Side-chain edits in a minibinder against a bacterial ABM domain-containing protein

The target is a bacterial ABM domain-containing protein, modelled with this sequence: MGNRALVIFHEHSRKVYGPVVYLHWHGGMVGEYLSQVRALMGERLDDVDYATARFIGLAHEDNRDALSLGVWEKPRRFSDTKAWLEEFSHGDAGVFLVDAKTWEVRTFGGYGLTDEAAAA

The starting design is a minibinder of 71 residues: GDDDDEPVMVWIDLDDDPDDPSITIYPDADTYDPDSPRQRRAFLRTARRVARLLIRARGKPYRVYIKPRRS

Modelled complex:
């Protein structure tokens, strides 16, 4: 058990989903990374790809070890439903779905924004 | 089978050395078969997309290394 997380930026109203960002460590830091990305977006709200790139840059500073930060394209069978996202989760912090326009964060299948200490 | 769109995960190493900034991208060894032309094309497509996305956000050129495996 560790501090894994999956982060996906999207624009919910248009059903546009960015690539999946995987954190092997520091899943408990996702909230802090999101706050910093929000500040950096300025007037570029709703730019899913730009938000994703900023998140990767910030998270990488804490995850410089090999095999710590990964990215892949959204699976073909992706579904924005609780059941699917809980199954997609690797556990630990879970899946974070972040609306790039409103900055609403929905979390699934993990401990979310609160406590990374649950890992053994 | 029917899993036409199975992605290849790529790992990212950013080096923000102000004199020589670079991005290194390589595929996840557990899911990548370098002997599969389809997976190699999928890997290169994903790696190039990620590199362009990162460079756009940082607003300056980076040297890009796309490697078939972690060295």
């Amino acid at each position: 058990m560790g501090n894994r997380a999956l982060v996906i930026f999207h624009e919910h109203s248009r059903k546009v989903y960015g690539p999946v960002v995987y954190l092997h460590w520091h899943g408990g830091m996702v909230g802090e990374y999101l706050s910093q990305v929000r500040a950096l977006m300025g007037e570029r709200l709703d730019d899913v790809d730009y938000a994703t790139a900023r998140f990767i840059g910030l998270a990488h500073e804490d995850n410089r070890d090999a095999l710590s930060l990964g990215v892949w394209e959204k699976p073909r069978r992706f579904s924005d439903t609780k059941a699917w996202l809980e199954e997609f989760s690797h556990g630990d912090a879970g899946v974070f779905l972040v609306d790039a326009k409103t900055w609403e964060v929905r979390t699934f299948g993990g401990y979310g924004l609160t406590d990374e200490a649950a890992a053994a | 089978g029917d899993d036409d769109d199975e992605p290849v995960m790529v790992w990212i190493d950013l080096d923000d050395d102000p004199d020589d900034p670079s991005i290194t991208i390589y595929p996840d060894a557990d899911t990548y078969d370098p002997d599969s032309p389809r997976q190699r094309r999928a890997f290169l497509r994903t790696a190039r997309r990620v590199a362009r996305l990162l460079i756009r956000a940082r607003g300056k050129p980076y040297r890009v290394y796309i490697k078939p495996r972690r060295s």

The site on the target combines a strand, which includes Leu69 to Trp72, with a helix that includes Asp49, Tyr50, Ala53, Ile56 and His60. The binder lays its first strand alongside the target strand, with backbone hydrogen bonds from binder Val10 to target Val71 and from binder Ile12 to target Leu69. The binder's first helix rests against the target helix, and its arginines form salt bridges with target Asp47, Asp49 and Glu73.

All structures and effects on binding described here are computed predictions, not laboratory measurements. Each variant is made from the running best, which at first is the starting design.

The first variant has serine in place of Pro7, a binder loop residue that rests against target Trp72 and Glu73. Computed binding is about the same, and the edit is not kept. Serine only grazes those two residues, while binder Tyr26 gains a contact with target Leu67. The proline's contacts appear to be worth little, or else the new contact offsets their loss.

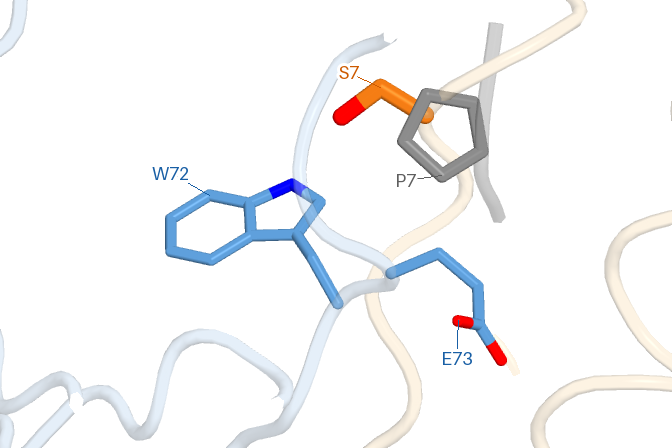
Serine (orange) in place of binder Pro7 (gray), with target Trp72 and Glu73 in blue. These views use one predicted model apiece and draw its polar contacts as dashes; only those that persist from model to model count as bonds in the text.

The next variant combines lysine in place of Pro7 with phenylalanine in place of Trp11. The proline touches target Trp72 and Glu73, and the tryptophan, on the binder's first strand, covers target Tyr22 and Leu67 to Gly70. The pair underperforms in silico and is dropped. No reliable bound structure emerges. The smaller ring may cover less of this surface, but the lysine could also be responsible.

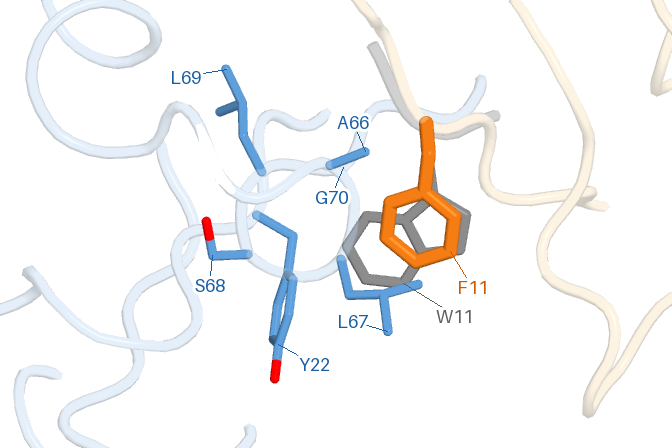
Phenylalanine in place of binder Trp11, with target Tyr22 and Ala66 to Gly70.

Valine in place of Met9 alters a binder loop residue that lies across target Tyr22, Gly70 and Trp72. Computed binding goes down, so methionine stays. The binder's placement is too uncertain to read new contacts. Glycine leaves room between the aromatic side chains around it, and a long, flexible methionine probably fills that room better than a short, branched valine.

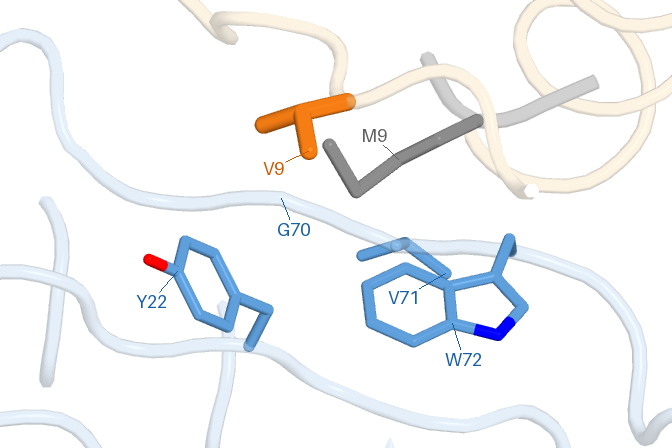
Valine in place of binder Met9, with target Tyr22, Gly70, Val71 and Trp72.

In the binder helix, isoleucine in place of Val50 enlarges a side chain that meets target Val71. The calculation is essentially indifferent, and valine is retained. Isoleucine keeps that contact and also reaches target Pro19. There seems to be space for an extra carbon, but little reward for supplying it.

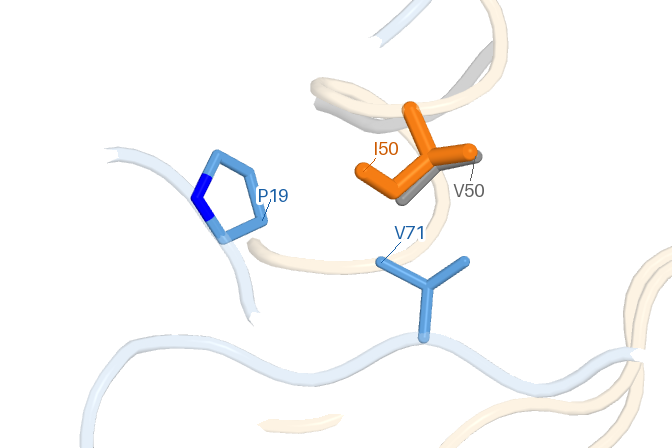
Isoleucine in place of binder Val50, with target Pro19 and Val71.

Isoleucine in place of Leu14 changes a binder strand residue that touches target His60 and hydrogen bonds to it through the backbone. This variant outperforms the starting design in silico and becomes the running best. Both interactions persist, and the only new feature, binder Arg56 approaching the like-charged target Arg44, would not be expected to help. The contacts therefore do not explain the gain. One possibility is that isoleucine, which branches at its beta carbon and favors extended backbones, steadies the strand.

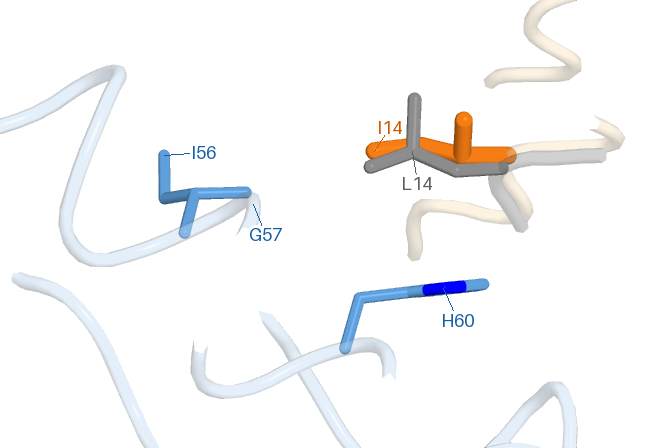
Isoleucine in place of binder Leu14, with target Ile56, Gly57 and His60.

Two edits to the binder helix follow together: phenylalanine in place of Leu53, which touches target Asp49, and leucine in place of Ala57, which sits against target Tyr50, Ala53 and Arg54. The calculation strongly disfavors the pair, and neither is kept. It yields no dependable arrangement of the complex. Both edits add bulk where the helices meet, so crowding is a plausible cause, although it cannot be assigned to either one.

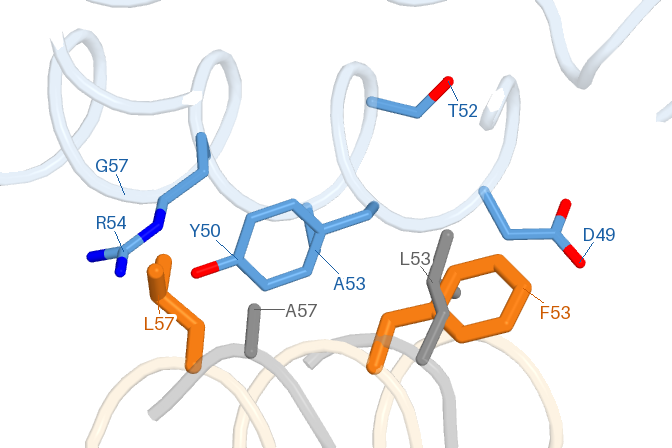
Phenylalanine and leucine in place of binder Leu53 and Ala57, with target Asp49, Tyr50, Thr52, Ala53, Arg54 and Gly57.

Leucine in place of Ile12 moves the branch point of a binder strand residue that contacts target Ile56 and Val71 and pairs with the backbone of target Leu69. Predicted binding holds roughly level, leaving the running best unchanged. Leucine preserves the backbone bond and touches target Leu69 and Val71 but not Ile56, while binder Tyr26 gains a hydrogen bond to the backbone of target Leu67. The exact shape of this side chain appears to be negotiable.

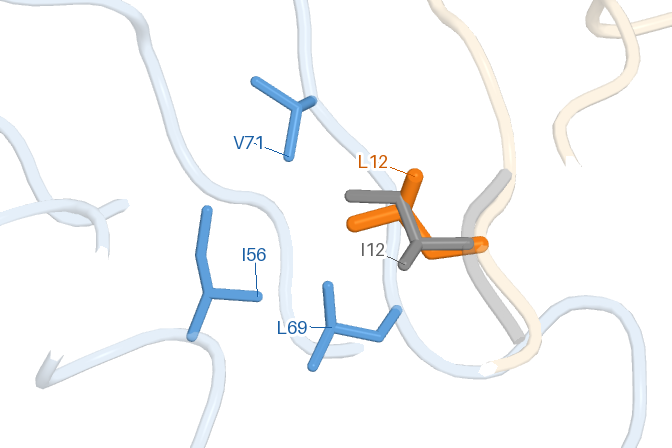
Leucine in place of binder Ile12, with target Ile56, Leu69 and Val71.

Valine in place of Met9 now appears in the design carrying Ile14, where the methionine touches target Tyr22, Gly70, Val71 and Trp72. The edit is again predicted to impair binding and is discarded. This time the contacts can be read, and valine reaches only target Trp72. That supports the inference that this position needs length.

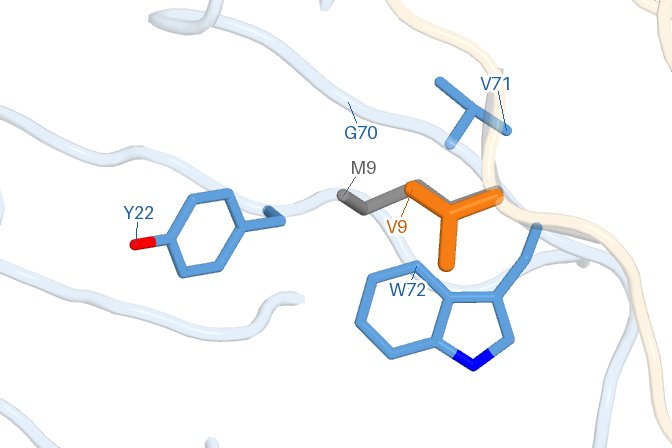
Valine in place of binder Met9, shown beside target Tyr22 and Gly70 to Trp72.

Methionine in place of Ile12 puts an unbranched side chain where the binder meets target Ile56 and Val71 and bonds to Leu69. The variant underperforms in silico, so isoleucine remains. Methionine touches target Leu69, Gly70 and Val71, but the Ile56 contact and the backbone hydrogen bond are gone. Since leucine gives up Ile56 at no evident cost, disturbed strand pairing is the likelier explanation.

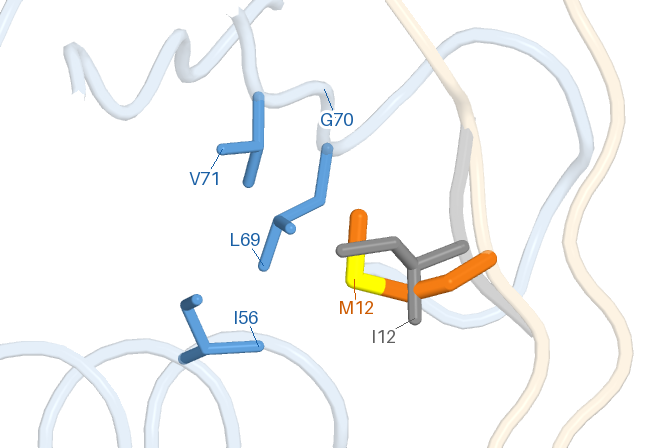
Methionine in place of binder Ile12, with target Ile56, Leu69, Gly70 and Val71.

Glutamate in place of Val10 changes the binder strand residue that both leans on target Val71 and pairs with its backbone. Computed binding goes down sharply, and the edit is rejected. The binder can no longer be placed with confidence. A carboxylate is costly to withdraw from water beside a nonpolar surface, and glutamate favors strands less than valine does, so either effect could weaken the pairing.

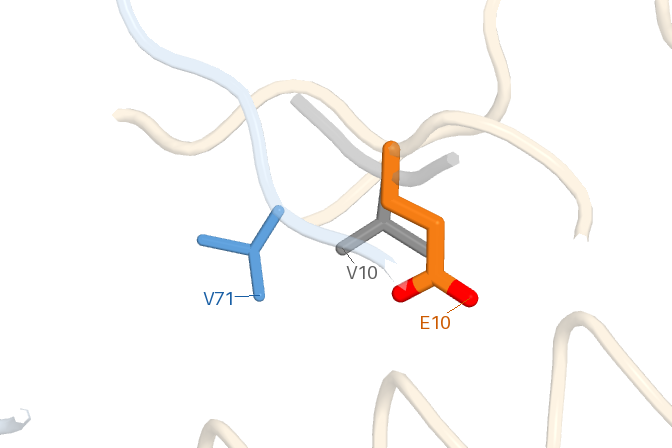
Glutamate in place of binder Val10, with target Val71.

Another variant joins valine in place of Met9 with leucine in place of Val50. The methionine spans target Tyr22 and Gly70 to Trp72, and the helix valine meets target Val71. Together the edits are predicted to impair binding severely, and both are set aside. No trustworthy complex is available to inspect. The loss is greater than with valine at position 9 alone, which suggests that leucine adds a penalty in this combination, though it is not tested by itself.

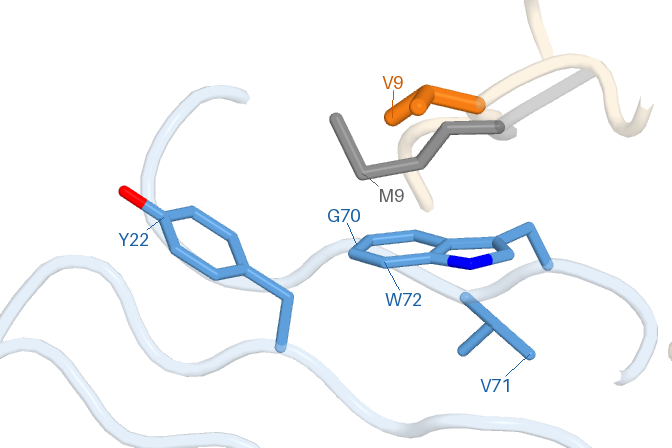
Valine in place of binder Met9, near target Tyr22, Gly70, Val71 and Trp72.

Valine in place of Ile12 trims a carbon from the binder side chain facing target Ile56 and Val71. Computed binding changes little, and the running best stands. Valine loses both contacts but keeps the backbone bond to target Leu69, and binder Asp13 gains a hydrogen bond to target His60. Across leucine, methionine and valine, the outcome appears to follow the backbone bond more closely than the side-chain contacts.

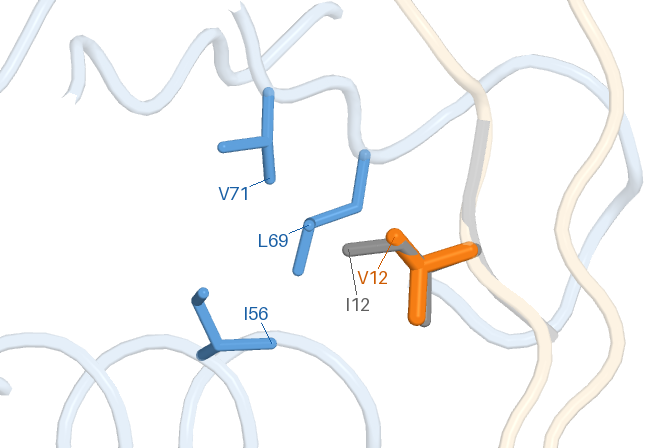
Valine in place of binder Ile12, with target Ile56, Leu69 and Val71.

Phenylalanine in place of Leu54 brings an aromatic ring to a binder helix position that contacts target Ala53 and Ile56. The edit is disfavored by the calculation and goes no further. The ring touches target Gly57 and neither of leucine's partners. It probably cannot fit the space that leucine occupies and is displaced along the target helix.

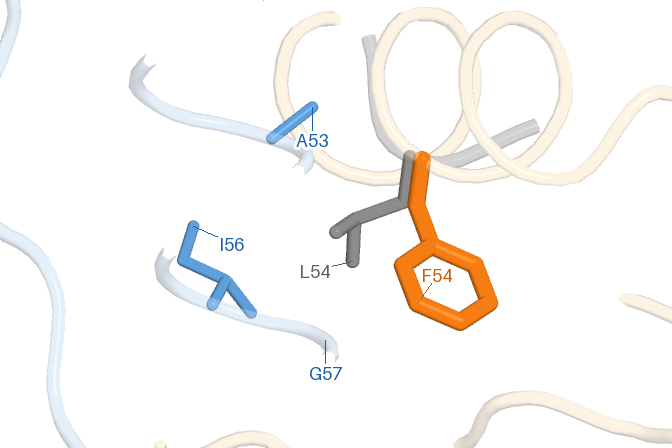
Phenylalanine in place of binder Leu54, with target Ala53, Ile56 and Gly57.

Next come glutamine in place of Ile14 and phenylalanine in place of Arg56. The isoleucine touches and hydrogen bonds to target His60, while the arginine, on the binder helix, forms a salt bridge with target Asp47, rests on Tyr50 and lies near Arg44. This variant underperforms in silico by a wide margin and is abandoned. Glutamine still touches target His60 and phenylalanine still touches target Tyr50, but the hydrogen bond and salt bridge disappear.

The changes also spread. Binder Ile12 shifts from target Ile56 and Val71 to His60 and Leu69, binder Leu54 leaves target Ala53, and binder Ile23 meets target His60. Losing two polar anchors may let the interface slip, but the share of each edit is unknown.

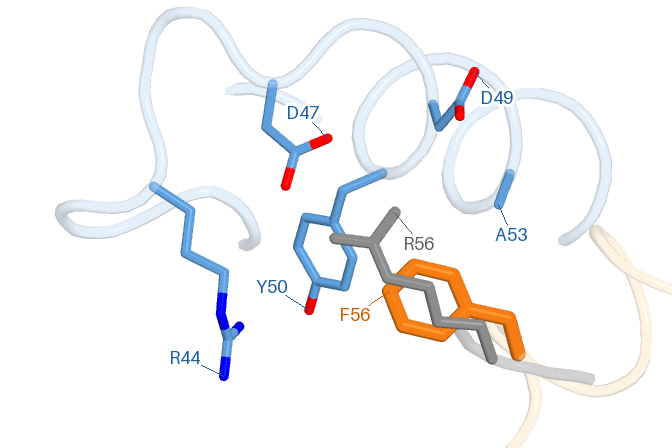
Phenylalanine in place of binder Arg56, with target Arg44, Asp47, Asp49, Tyr50 and Ala53.

Methionine in place of Leu53 lengthens a binder helix side chain whose partner is target Asp49. Computed binding goes up, and this variant, which also carries Ile14, becomes the running best. Methionine reaches target Pro19, Thr52 and Ala53. Its slender, flexible chain probably extends onto nonpolar surface that the forked leucine cannot reach.

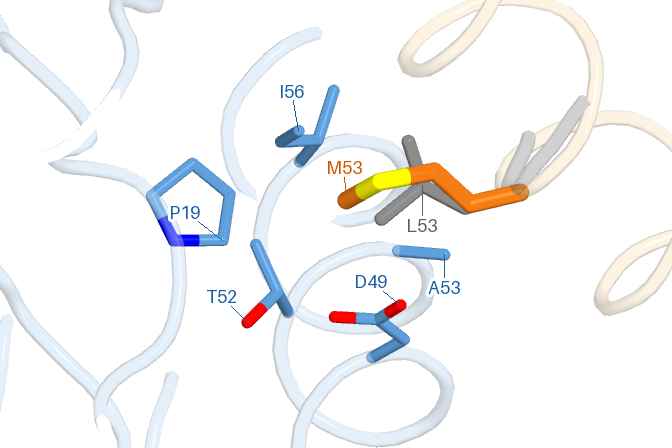
Methionine in place of binder Leu53, with target Pro19, Asp49, Thr52, Ala53 and Ile56.

Valine in place of Ile12 recurs with binder Met53 present, the isoleucine still contacting target Ile56 and Val71. The calculation again shows no clear preference, and isoleucine stays. Valine retains only the backbone bond to target Leu69, reinforcing the idea that strand pairing is this residue's main contribution.

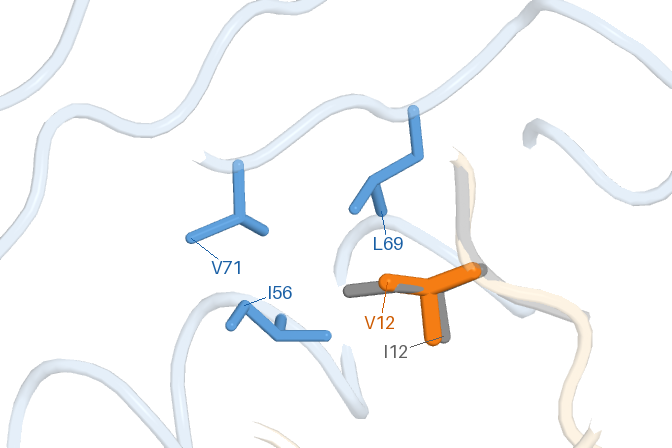
Valine in place of binder Ile12, shown beside target Ile56, Leu69 and Val71.

A further variant has asparagine in place of Asp33, a binder loop residue with no consistent target partner, and valine in place of Thr46, a binder helix residue that touches target Glu73. The pair is favored by the calculation and becomes the running best. Asparagine likewise makes no lasting contact, whereas valine touches target Trp72 as well as Glu73. Exchanging a hydroxyl for a methyl group plausibly suits the neighboring indole ring. However, the loop edit removes a negative charge and could act indirectly, so neither edit can take sole credit.

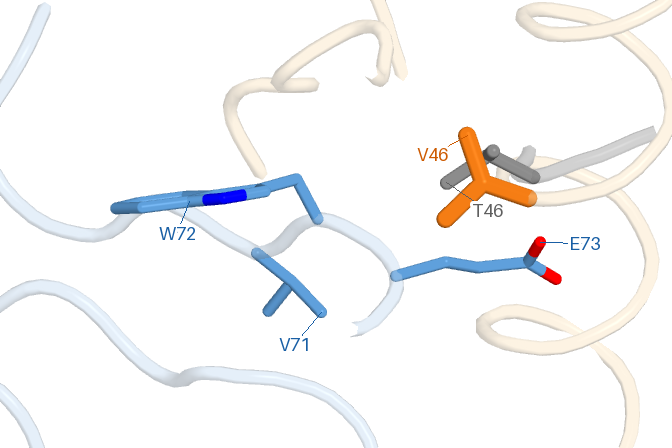
Valine in place of binder Thr46, with target Val71, Trp72 and Glu73.

This last variant is the best overall, carrying isoleucine in place of Leu14, asparagine in place of Asp33, valine in place of Thr46 and methionine in place of Leu53. It far outperforms the starting design in silico, and its interface is predicted with confidence.

Its sequence is: GDDDDEPVMVWIDIDDDPDDPSITIYPDADTYNPDSPRQRRAFLRVARRVARMLIRARGKPYRVYIKPRRS

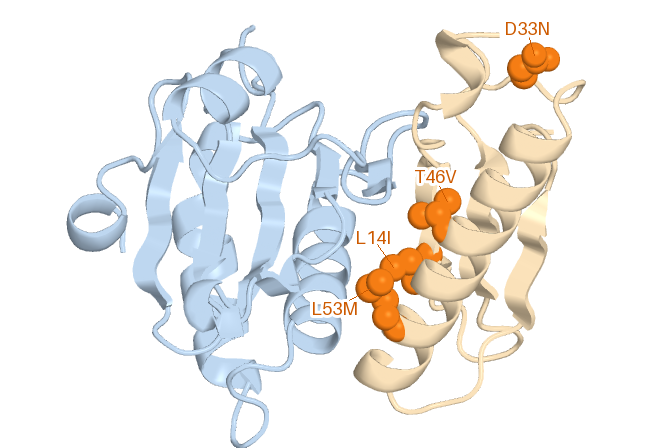
The whole final complex, with the target in pale blue, the binder in pale orange and the side chains that differ from the start as orange spheres.

The predictions favor, first, a binder strand that keeps its backbone paired with target Val71 and Leu69. Binder position 10 suits nonpolar valine, and position 12 accepts isoleucine, leucine or valine, all of which preserve the pairing. At position 14, beside target His60, isoleucine is preferred to leucine. Long Met9 and broad Trp11 on the binder cover the surface around target Tyr22 and Gly70, although the tryptophan's importance is not tested alone.

On the binder helix, the predictions favor nonpolar side chains matched to the available space: valine or isoleucine at 50, flexible methionine at 53 and leucine at 54. Valine at 46 and small alanine at 57 belong to the best design, with support only from paired edits. Binder Arg45, Arg49 and Arg56 border this patch with salt bridges to the target's acidic Glu73, Asp49 and Asp47.

By the same calculations, the binder edits to avoid are a short valine at 9, a negative charge at 10, methionine at 12 and an aromatic ring at 54. Also disfavored are added bulk at 53 and 57 together, and the combined loss of the polar links to target His60 and Asp47.